Mutating an antibody Fv against a Terrabacteria acyl-CoA dehydrogenase

The surface covered by this antibody consisted of two helical stretches and the loop between them, with mostly polar side chains flanking a hydrophobic patch of tryptophan and leucine. It belonged to an acyl-CoA dehydrogenase from the Terrabacteria group, possibly to just one domain of it. All structures and binding changes described here were computed from modelled interfaces, and none was measured.

Target: MPAPEQPSFERDVRPLFRELDVDSMSWLLDLTQRDQVAEHADSIVTQLEIGSMPCDGSWDEEQVALFRQWVAAGCPE

Starting Fv, numbered sequentially along each chain: VH: EVKLVESGGDLVKPGGSLKLSCAASGFTFSDSSYSWVRQTPDKRLEWVATITAKLGYTYYPDSVKGRFTISRDNAKNTLYLQIDSLKSEDTAIYFCARHNNKENSYYWGQGTSVTVSS VL: DIVMTQSPATLSVTPGDRVSLSCRASQTVTDLLHWYQQKSHESPRLLIKFTKTLESGIPSRFSGSGSGSDFTLSINSVEPEDVGVYYCQNVLVFPLTFGGGTKLEIK

In silico complex, binder last:
């Protein structure tokens, strides 16, 4: 009886944030903490879309899609 | 107890320079990001600098970029703001502020007064 | 730069009144907006972060609402100690601009 596989913060989302991404946002929120990322997911998507994060360029479409899938699943650990 | 204490504000002439300090105590200094925010005589608030916790990235508005330099000395638990080429519009009370993501808290110091006058 | 516009500039109220202070952004700031309170002769104090999250130690009579570009700080029963100036701040993108403030005073 397999459990349904769903996106995971630790497995799928946390690795998308590099140390420089985490540090560049450290004046505002902690990208290593699921609850902060989950609470502000729409704002994080907006920053990704306008190019202010990551500081060296936008995520590709697959990375943004993975993040959105995690949000749609209820931001699981 | 968390404390942030600014110092170094003074009366200076246009074109001069000043270095402000913000001494921190009651927490691990190196784990936090810091900002300087100033309040002009008309009570408006203006963000003027931020430095990040680990890699020390710095950010400035265009109004002060090239004249202001934020820095930190983790060994002395002290944040600095170097202000060069002072202008009359730099007259303000300068506050340092700390953000601790782990504690999800934000503290302001008491402020130090800078007056630029001939 | 995102311009933050607060209204009214001054609000004169009676203790016990329910009041609302407006903050509008020239572009969306999503929910990345902070509110500060500054009492006379004090430094600003963080009141509400991320539009609606009360900072520790802030009385529950304060609340925040809104999103995108239109935000409200509410005090459901004003007390005399609430006199001061209230500022909103964009925290979505640099520069981290503040509104011009709303002064709350007691009649």
């Amino acid at each position: 009886m397999p459990a349904p596989e769903q996106p995971s913060f630790e497995r799928d989302v946390r690795p998308l944030f590099r140390e420089l991404d985490v540090d560049s946002m450290s004046w505002l929120l902690d990208l290593t903490q699921r609850d902060q990322v989950a609470e502000h997911a729409d704002s994080i998507v907006t920053q990704l879309e306008i190019g202010s994060m990551p500081c060296d360029g936008s995520w590709d479409e697959e990375q943004v899609a993975l993040f959105r899938q995690w949000v749609a699943a209820g931001c699981p650990e | 107890e968390v404390k942030l204490v600014e110092s170094g504000g003074d009366l200076v002439k246009p074109g001069g320079s000043l270095k402000l300090s913000c001494a921190a105590s009651g927490f691990t200094f190196s784990d936090s990001s810091y900002s300087w925010v100033r309040q002009t005589p008309d009570k408006r608030l203006e963000w003027v600098a931020t430095i990040t916790a680990k890699l020390g990235y710095t950010y400035y508005p265009d109004s002060v970029k090239g004249r202001f330099t934020i820095s930190r000395d983790n060994a002395k638990n002290t944040l600095y703001l170097q202000i060069d080429s002072l202008k009359s519009e730099d007259t303000a009370i300068y506050f340092c502020a700390r953000h601790n993501n782990k504690e999800n808290s934000y503290y302001w110091g008491q402020g130090t007064s800078v007056t630029v006058s001939s | 730069d995102i311009v933050m516009t607060q209204s009214p500039a001054t609000l004169s109220v009676t203790p016990g009144d329910r009041v609302s202070l407006s903050c509008r952004a020239s572009q969306t700031v999503t929910d990345l907006l902070h509110w500060y309170q500054q009492k006379s002769h004090e430094s600003p104090r963080l009141l509400i972060k991320f539009t609606k999250t009360l900072e520790s130690g802030i009385p529950s009579r304060f609340s925040g609402s809104g999103s995108g570009s239109d935000f409200t700080l509410s005090i459901n029963s004003v007390e005399p100690e609430d006199v001061g100036v209230y500022y909103c701040q964009n925290v979505l993108v640099f520069p981290l601009t503040f509104g011009g403030g709303t002064k709350l005073e007691i009649k």

Initially, heavy-chain CDR-H2 gathered around target D23, while CDR-H3 hydrogen bonded to the backbone of the target loop. Both chains surrounded target W27, and the light chain also covered target L28 and the helix bearing H40, S43, T46 and Q47. This design was the first running best.

The first variant, heavy-chain L55G with light-chain L96E, was predicted to be neutral. The leucines had rested against target L20 and D23 and against target W27, respectively, and their replacements hardly reached the target. Heavy-chain G56 picked up a backbone hydrogen bond to target D23 and heavy-chain Y57 met target L20, which may have compensated. The starting design stayed the running best.

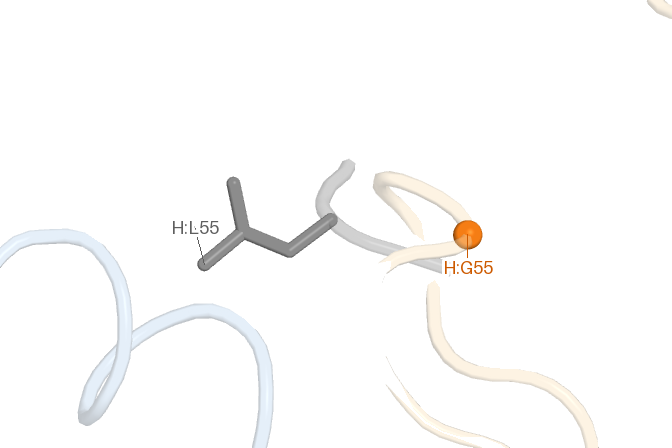
Heavy-chain L55G, with the old binder laid onto the new pose and no target residue near enough to draw; close-ups show old side chains in gray, new ones in orange and target residues in blue. These views use one predicted model apiece and draw its polar contacts as dashes; only those that persist from model to model count as bonds in the text.

Light-chain L32R was predicted to impair binding severely and was dropped. The leucine had lain against target L28 and S43, but the arginine variant could not be placed reliably. A long, charged side chain was probably hard to accommodate beside the hydrophobic patch.

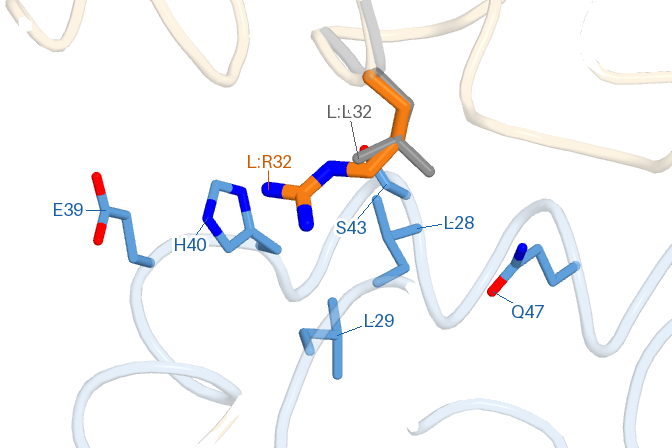
Light-chain L32R laid onto the earlier pose, with target L28, L29, E39, H40, S43 and Q47.

With heavy-chain S33Y, predicted affinity decreased. The serine had hydrogen bonded to target S26 and the backbone of W27, whereas the tyrosine touched both residues without those bonds. The ring may have been too bulky for this spot against the loop, and it was not kept.

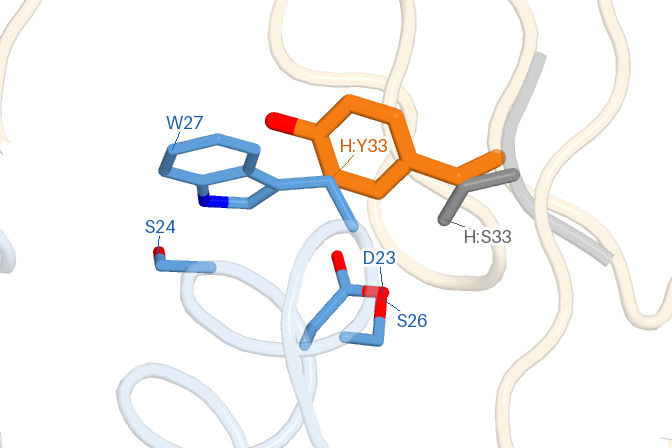
Heavy-chain S33Y with target D23, S24, S26 and W27.

Combining heavy-chain S33R, K54L and H99Y was predicted to be strongly deleterious. The original residues had hydrogen bonded to the target loop and D23, but no dependable model of the new complex emerged. Larger side chains at heavy-chain 33 and 99 could have crowded target W27, although no single mutation could be blamed. All were discarded.

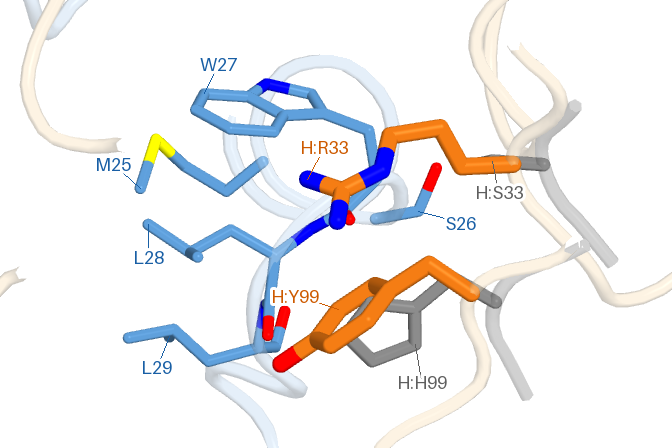
Heavy-chain H99Y and S33R laid onto the earlier pose, with target M25, S26, W27, L28 and L29.

Heavy-chain S33P and Y59L with light-chain F50M left predicted affinity about the same. Proline kept the contact with target W27 without serine's hydrogen bonds, suggesting that these were dispensable in a compact residue. Heavy-chain 59 lost only a marginal contact with target S24. Methionine preserved phenylalanine's hydrophobic role at target L28 and H40 and also reached L29. The running best was unchanged.

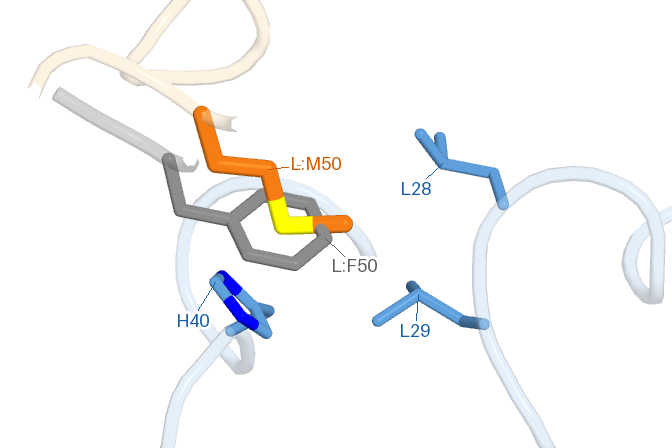
Light-chain F50M with target L28, L29 and H40.

Heavy-chain T52L was also predicted to be neutral. Leucine gave up threonine's hydrogen bond to target D23 but lay against both D23 and S24, while heavy-chain L55 and Y57 gained contacts with target E19 and L20. Extra packing seemed to balance the lost bond, and threonine was retained.

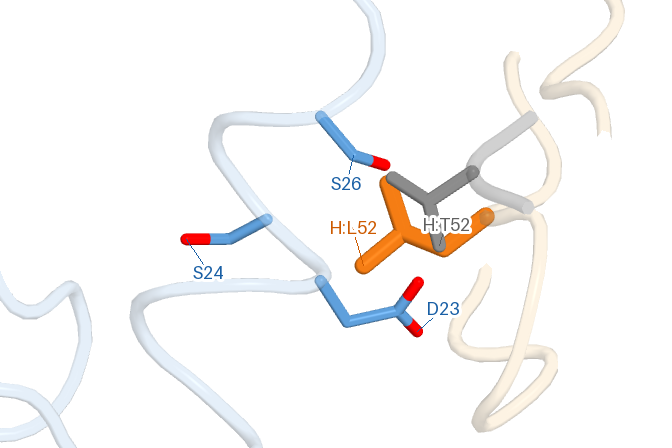
Heavy-chain T52L with target D23, S24 and S26.

Heavy-chain N101S was predicted to improve binding. Serine kept asparagine's hydrogen bonds to the backbone of target S26 and L29, added one to the backbone of D30, and made a backbone-to-backbone bond with S26, though the bond to Q36 disappeared. Heavy-chain K102 also came against target D30. The shorter polar side chain probably let CDR-H3 fit the target loop more closely, and this variant became the running best.

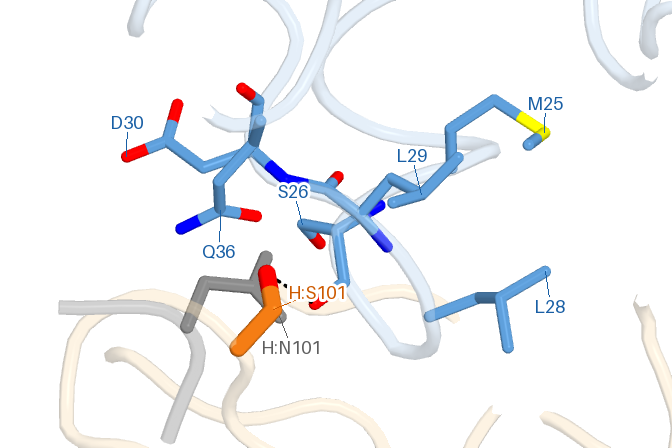
Heavy-chain N101S with target M25, S26, L28, L29, D30 and Q36.

Predicted affinity fell when heavy-chain S33V and N100Q were combined with light-chain V91I. Valine added contact with target S26, but glutamine made no lasting contact, and isoleucine held target L28 while losing W27. Heavy-chain A53 and S101 also lost backbone hydrogen bonds to target D23 and S26. The slightly larger residues may together have shifted the fit, and none was kept.

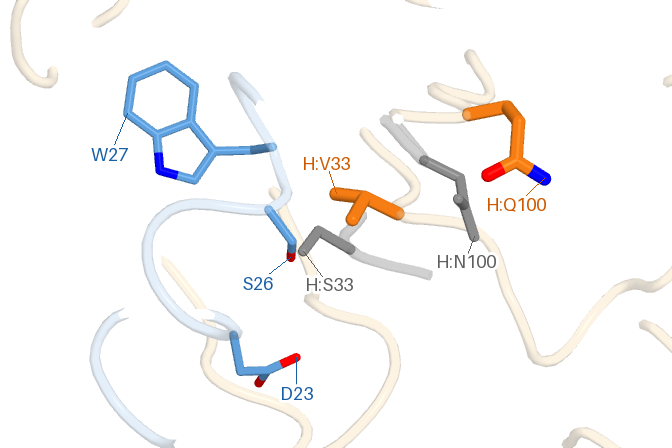
Heavy-chain S33V and N100Q with target D23, S26 and W27.

The light-chain pair H34W and F50G was predicted to be deleterious. Tryptophan reached target L28, which histidine had only grazed, but glycine gave up phenylalanine's contacts with target L28, L29 and H40. The new ring apparently could not replace that hydrophobic cover, so the running best stood.

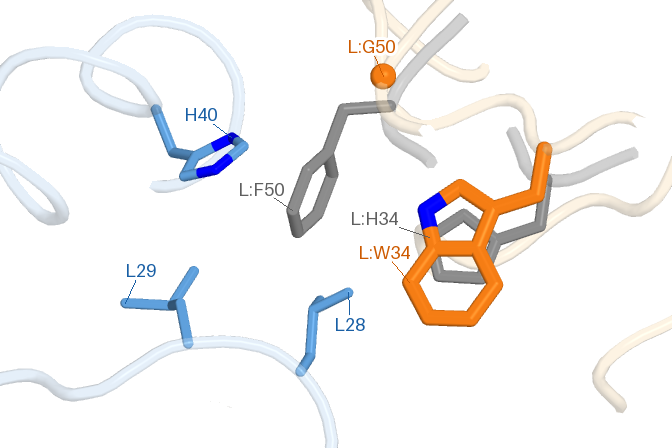
Light-chain F50G and H34W with target L28, L29 and H40.

Heavy-chain G56H with light-chain F50Q was predicted to impair binding and was set aside. Histidine, like glycine, only skimmed target D23. Glutamine stayed against target L28 and H40 and hydrogen bonded to the L28 backbone, but lost L29. Alongside the methionine and glycine variants, this suggested a preference for a sizeable nonpolar residue at light-chain 50, though that position was never mutated alone.

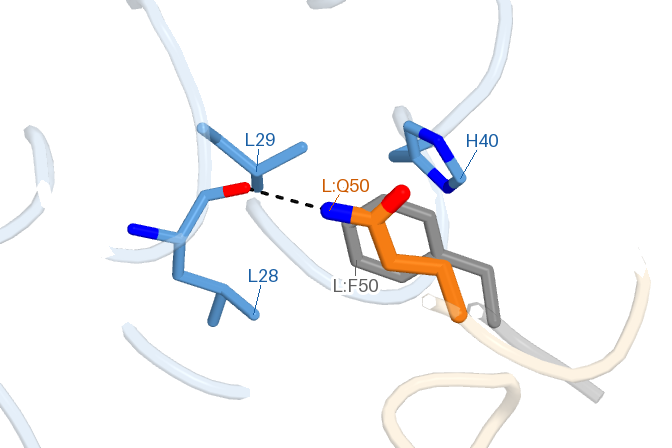
Light-chain F50Q with target L28, L29 and H40.

Heavy-chain Y57I and N104L with light-chain L92F increased predicted affinity. Phenylalanine kept leucine's contact and backbone hydrogen bond with target Q47 while extending to T46 and I50. Isoleucine met target S24 and the new leucine met target Q36, from positions that had contributed little contact before. Broader nonpolar coverage plausibly outweighed some lost hydrogen bonds at heavy-chain S101, but the credit could not be divided. All three mutations entered the running best.

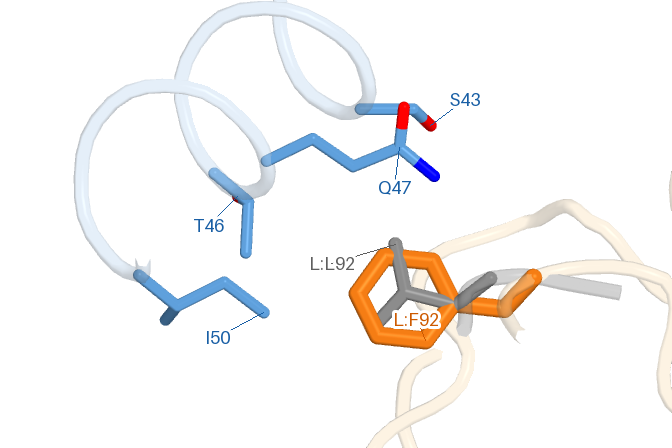
Light-chain L92F with target S43, T46, Q47 and I50.

For heavy-chain T52H and H99F with light-chain L32S, predicted affinity decreased. Histidine at heavy-chain 52 bonded to the backbone of target D23 and reached S24 and W27, while phenylalanine spread from target W27 to S26, L28 and L29. Serine hydrogen bonded to target S43 but gave up leucine's contact with L28. That loss, or crowding by the rings, may have offset the added contacts, and the variant was rejected.

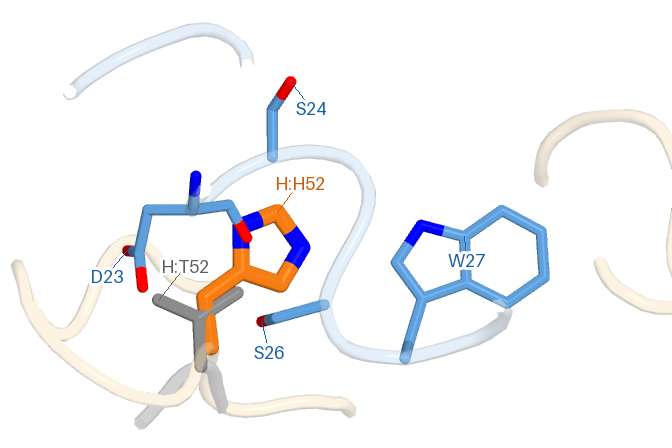
Heavy-chain T52H with target D23, S24, S26 and W27.

Heavy-chain Y59D and Y106E were together predicted to be beneficial, and became part of the running best. The tyrosines had only brushed the target, the first at S24 and the second at W27 and L28, and neither acidic replacement made a persistent contact. Heavy-chain I57 gained target L20, but heavy-chain S33, T50 and S101 lost interactions with the target loop. The contacts did not explain this gain.

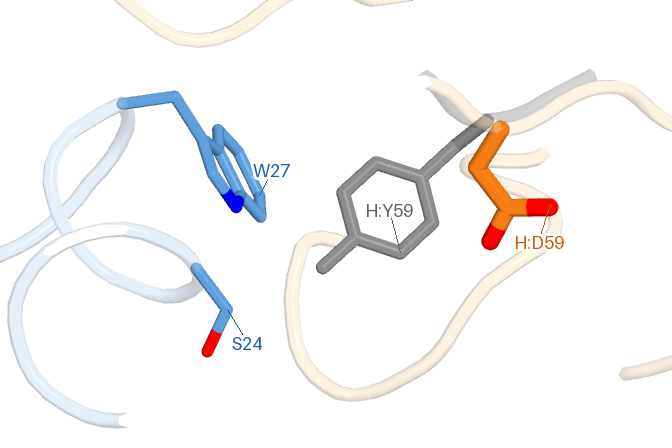
Heavy-chain Y59D with target S24 and W27.

Heavy-chain K54R with light-chain V91M and F92T brought a large decrease in predicted affinity and was not retained. In the running best, the lysine had formed a salt bridge with target E19. Arginine lost this despite having the same charge, keeping only the backbone bond to target D23. Methionine still contacted target W27 and L28, but threonine gave up phenylalanine's coverage of target T46 and I50 and scarcely reached Q47. Weakening both ends of the interface probably accounted for the drop.

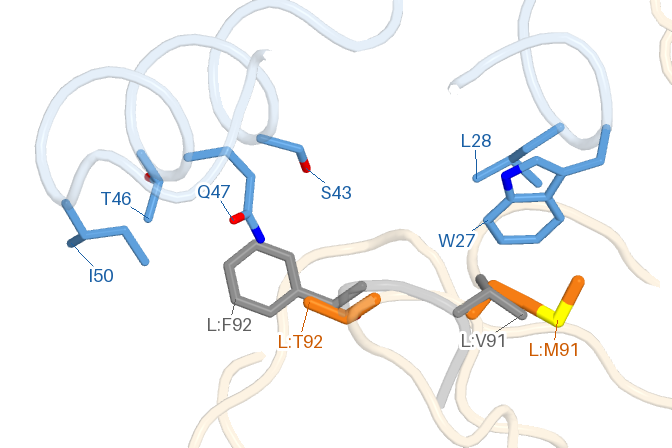
Light-chain F92T and V91M with target W27, L28, S43, T46, Q47 and I50.

Heavy-chain L55I with light-chain V91W was predicted to impair binding greatly, leaving the running best in place. Isoleucine kept the contacts with target L20 and D23 but lost E19. Tryptophan touched target W27 but, unlike valine, missed L28. Since even glycine had been tolerated at heavy-chain 55 in an earlier variant, bulk at light-chain 91 was the likelier cause, although this was not tested separately.

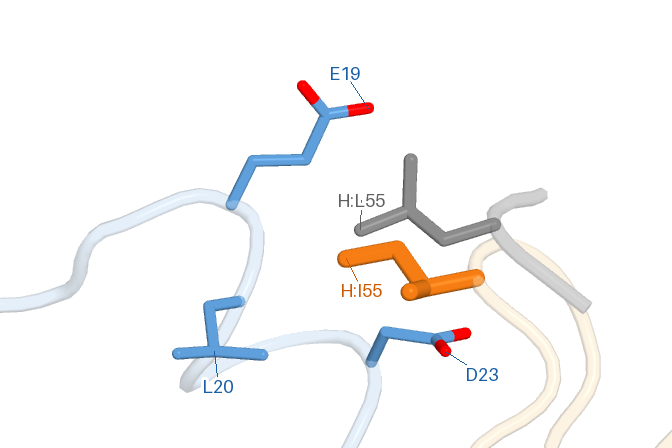
Heavy-chain L55I with target E19, L20 and D23.

The best design overall carried heavy-chain Y57I, Y59D, N101S, N104L and Y106E, plus light-chain L92F. It was predicted to bind far better than the start, with moderate confidence in the modelled interface.

Final Fv: VH: EVKLVESGGDLVKPGGSLKLSCAASGFTFSDSSYSWVRQTPDKRLEWVATITAKLGITDYPDSVKGRFTISRDNAKNTLYLQIDSLKSEDTAIYFCARHNSKELSEYWGQGTSVTVSS VL: DIVMTQSPATLSVTPGDRVSLSCRASQTVTDLLHWYQQKSHESPRLLIKFTKTLESGIPSRFSGSGSGSDFTLSINSVEPEDVGVYYCQNVFVFPLTFGGGTKLEIK

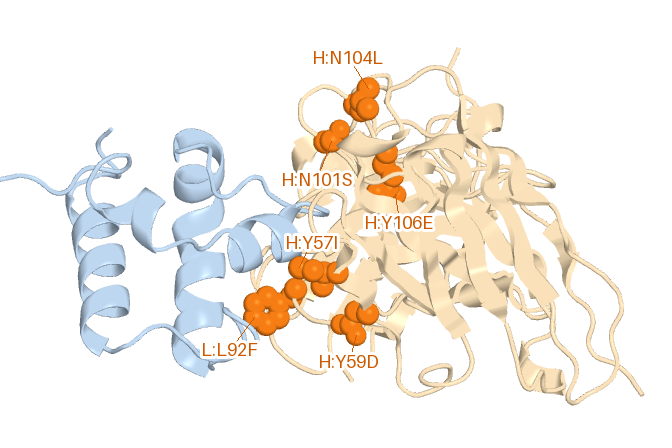
The whole final complex, with the target in pale blue, the binder in pale orange and side chains that differ from the start as orange spheres.

For this target, the predictions favored a close, largely nonpolar fit around its W27 and L28. This came from light-chain V91, F94 and L96 and a sizeable hydrophobic residue at light-chain 50, with a compact residue at heavy-chain 33 and histidine at heavy-chain 99. On one side, heavy-chain K54 paired with target E19, CDR-H2 hydrogen bonded to target D23, and aliphatic residues at heavy-chain 55 and 57 covered target L20. On the other, polar light-chain T30 and D31 bonded to target S43, while light-chain F92 spanned target T46, Q47 and I50. Serine was preferred to asparagine at heavy-chain 101, although its loop contacts were not evident in the final model.

The clearest things to avoid were arginine at light-chain 32 and a bulky ring at heavy-chain 33. More tentatively, because these mutations came in combinations, the predictions disfavored enlarging light-chain 91 or heavy-chain 99, placing glycine or a polar residue at light-chain 50, and shrinking light-chain 92 or replacing heavy-chain K54.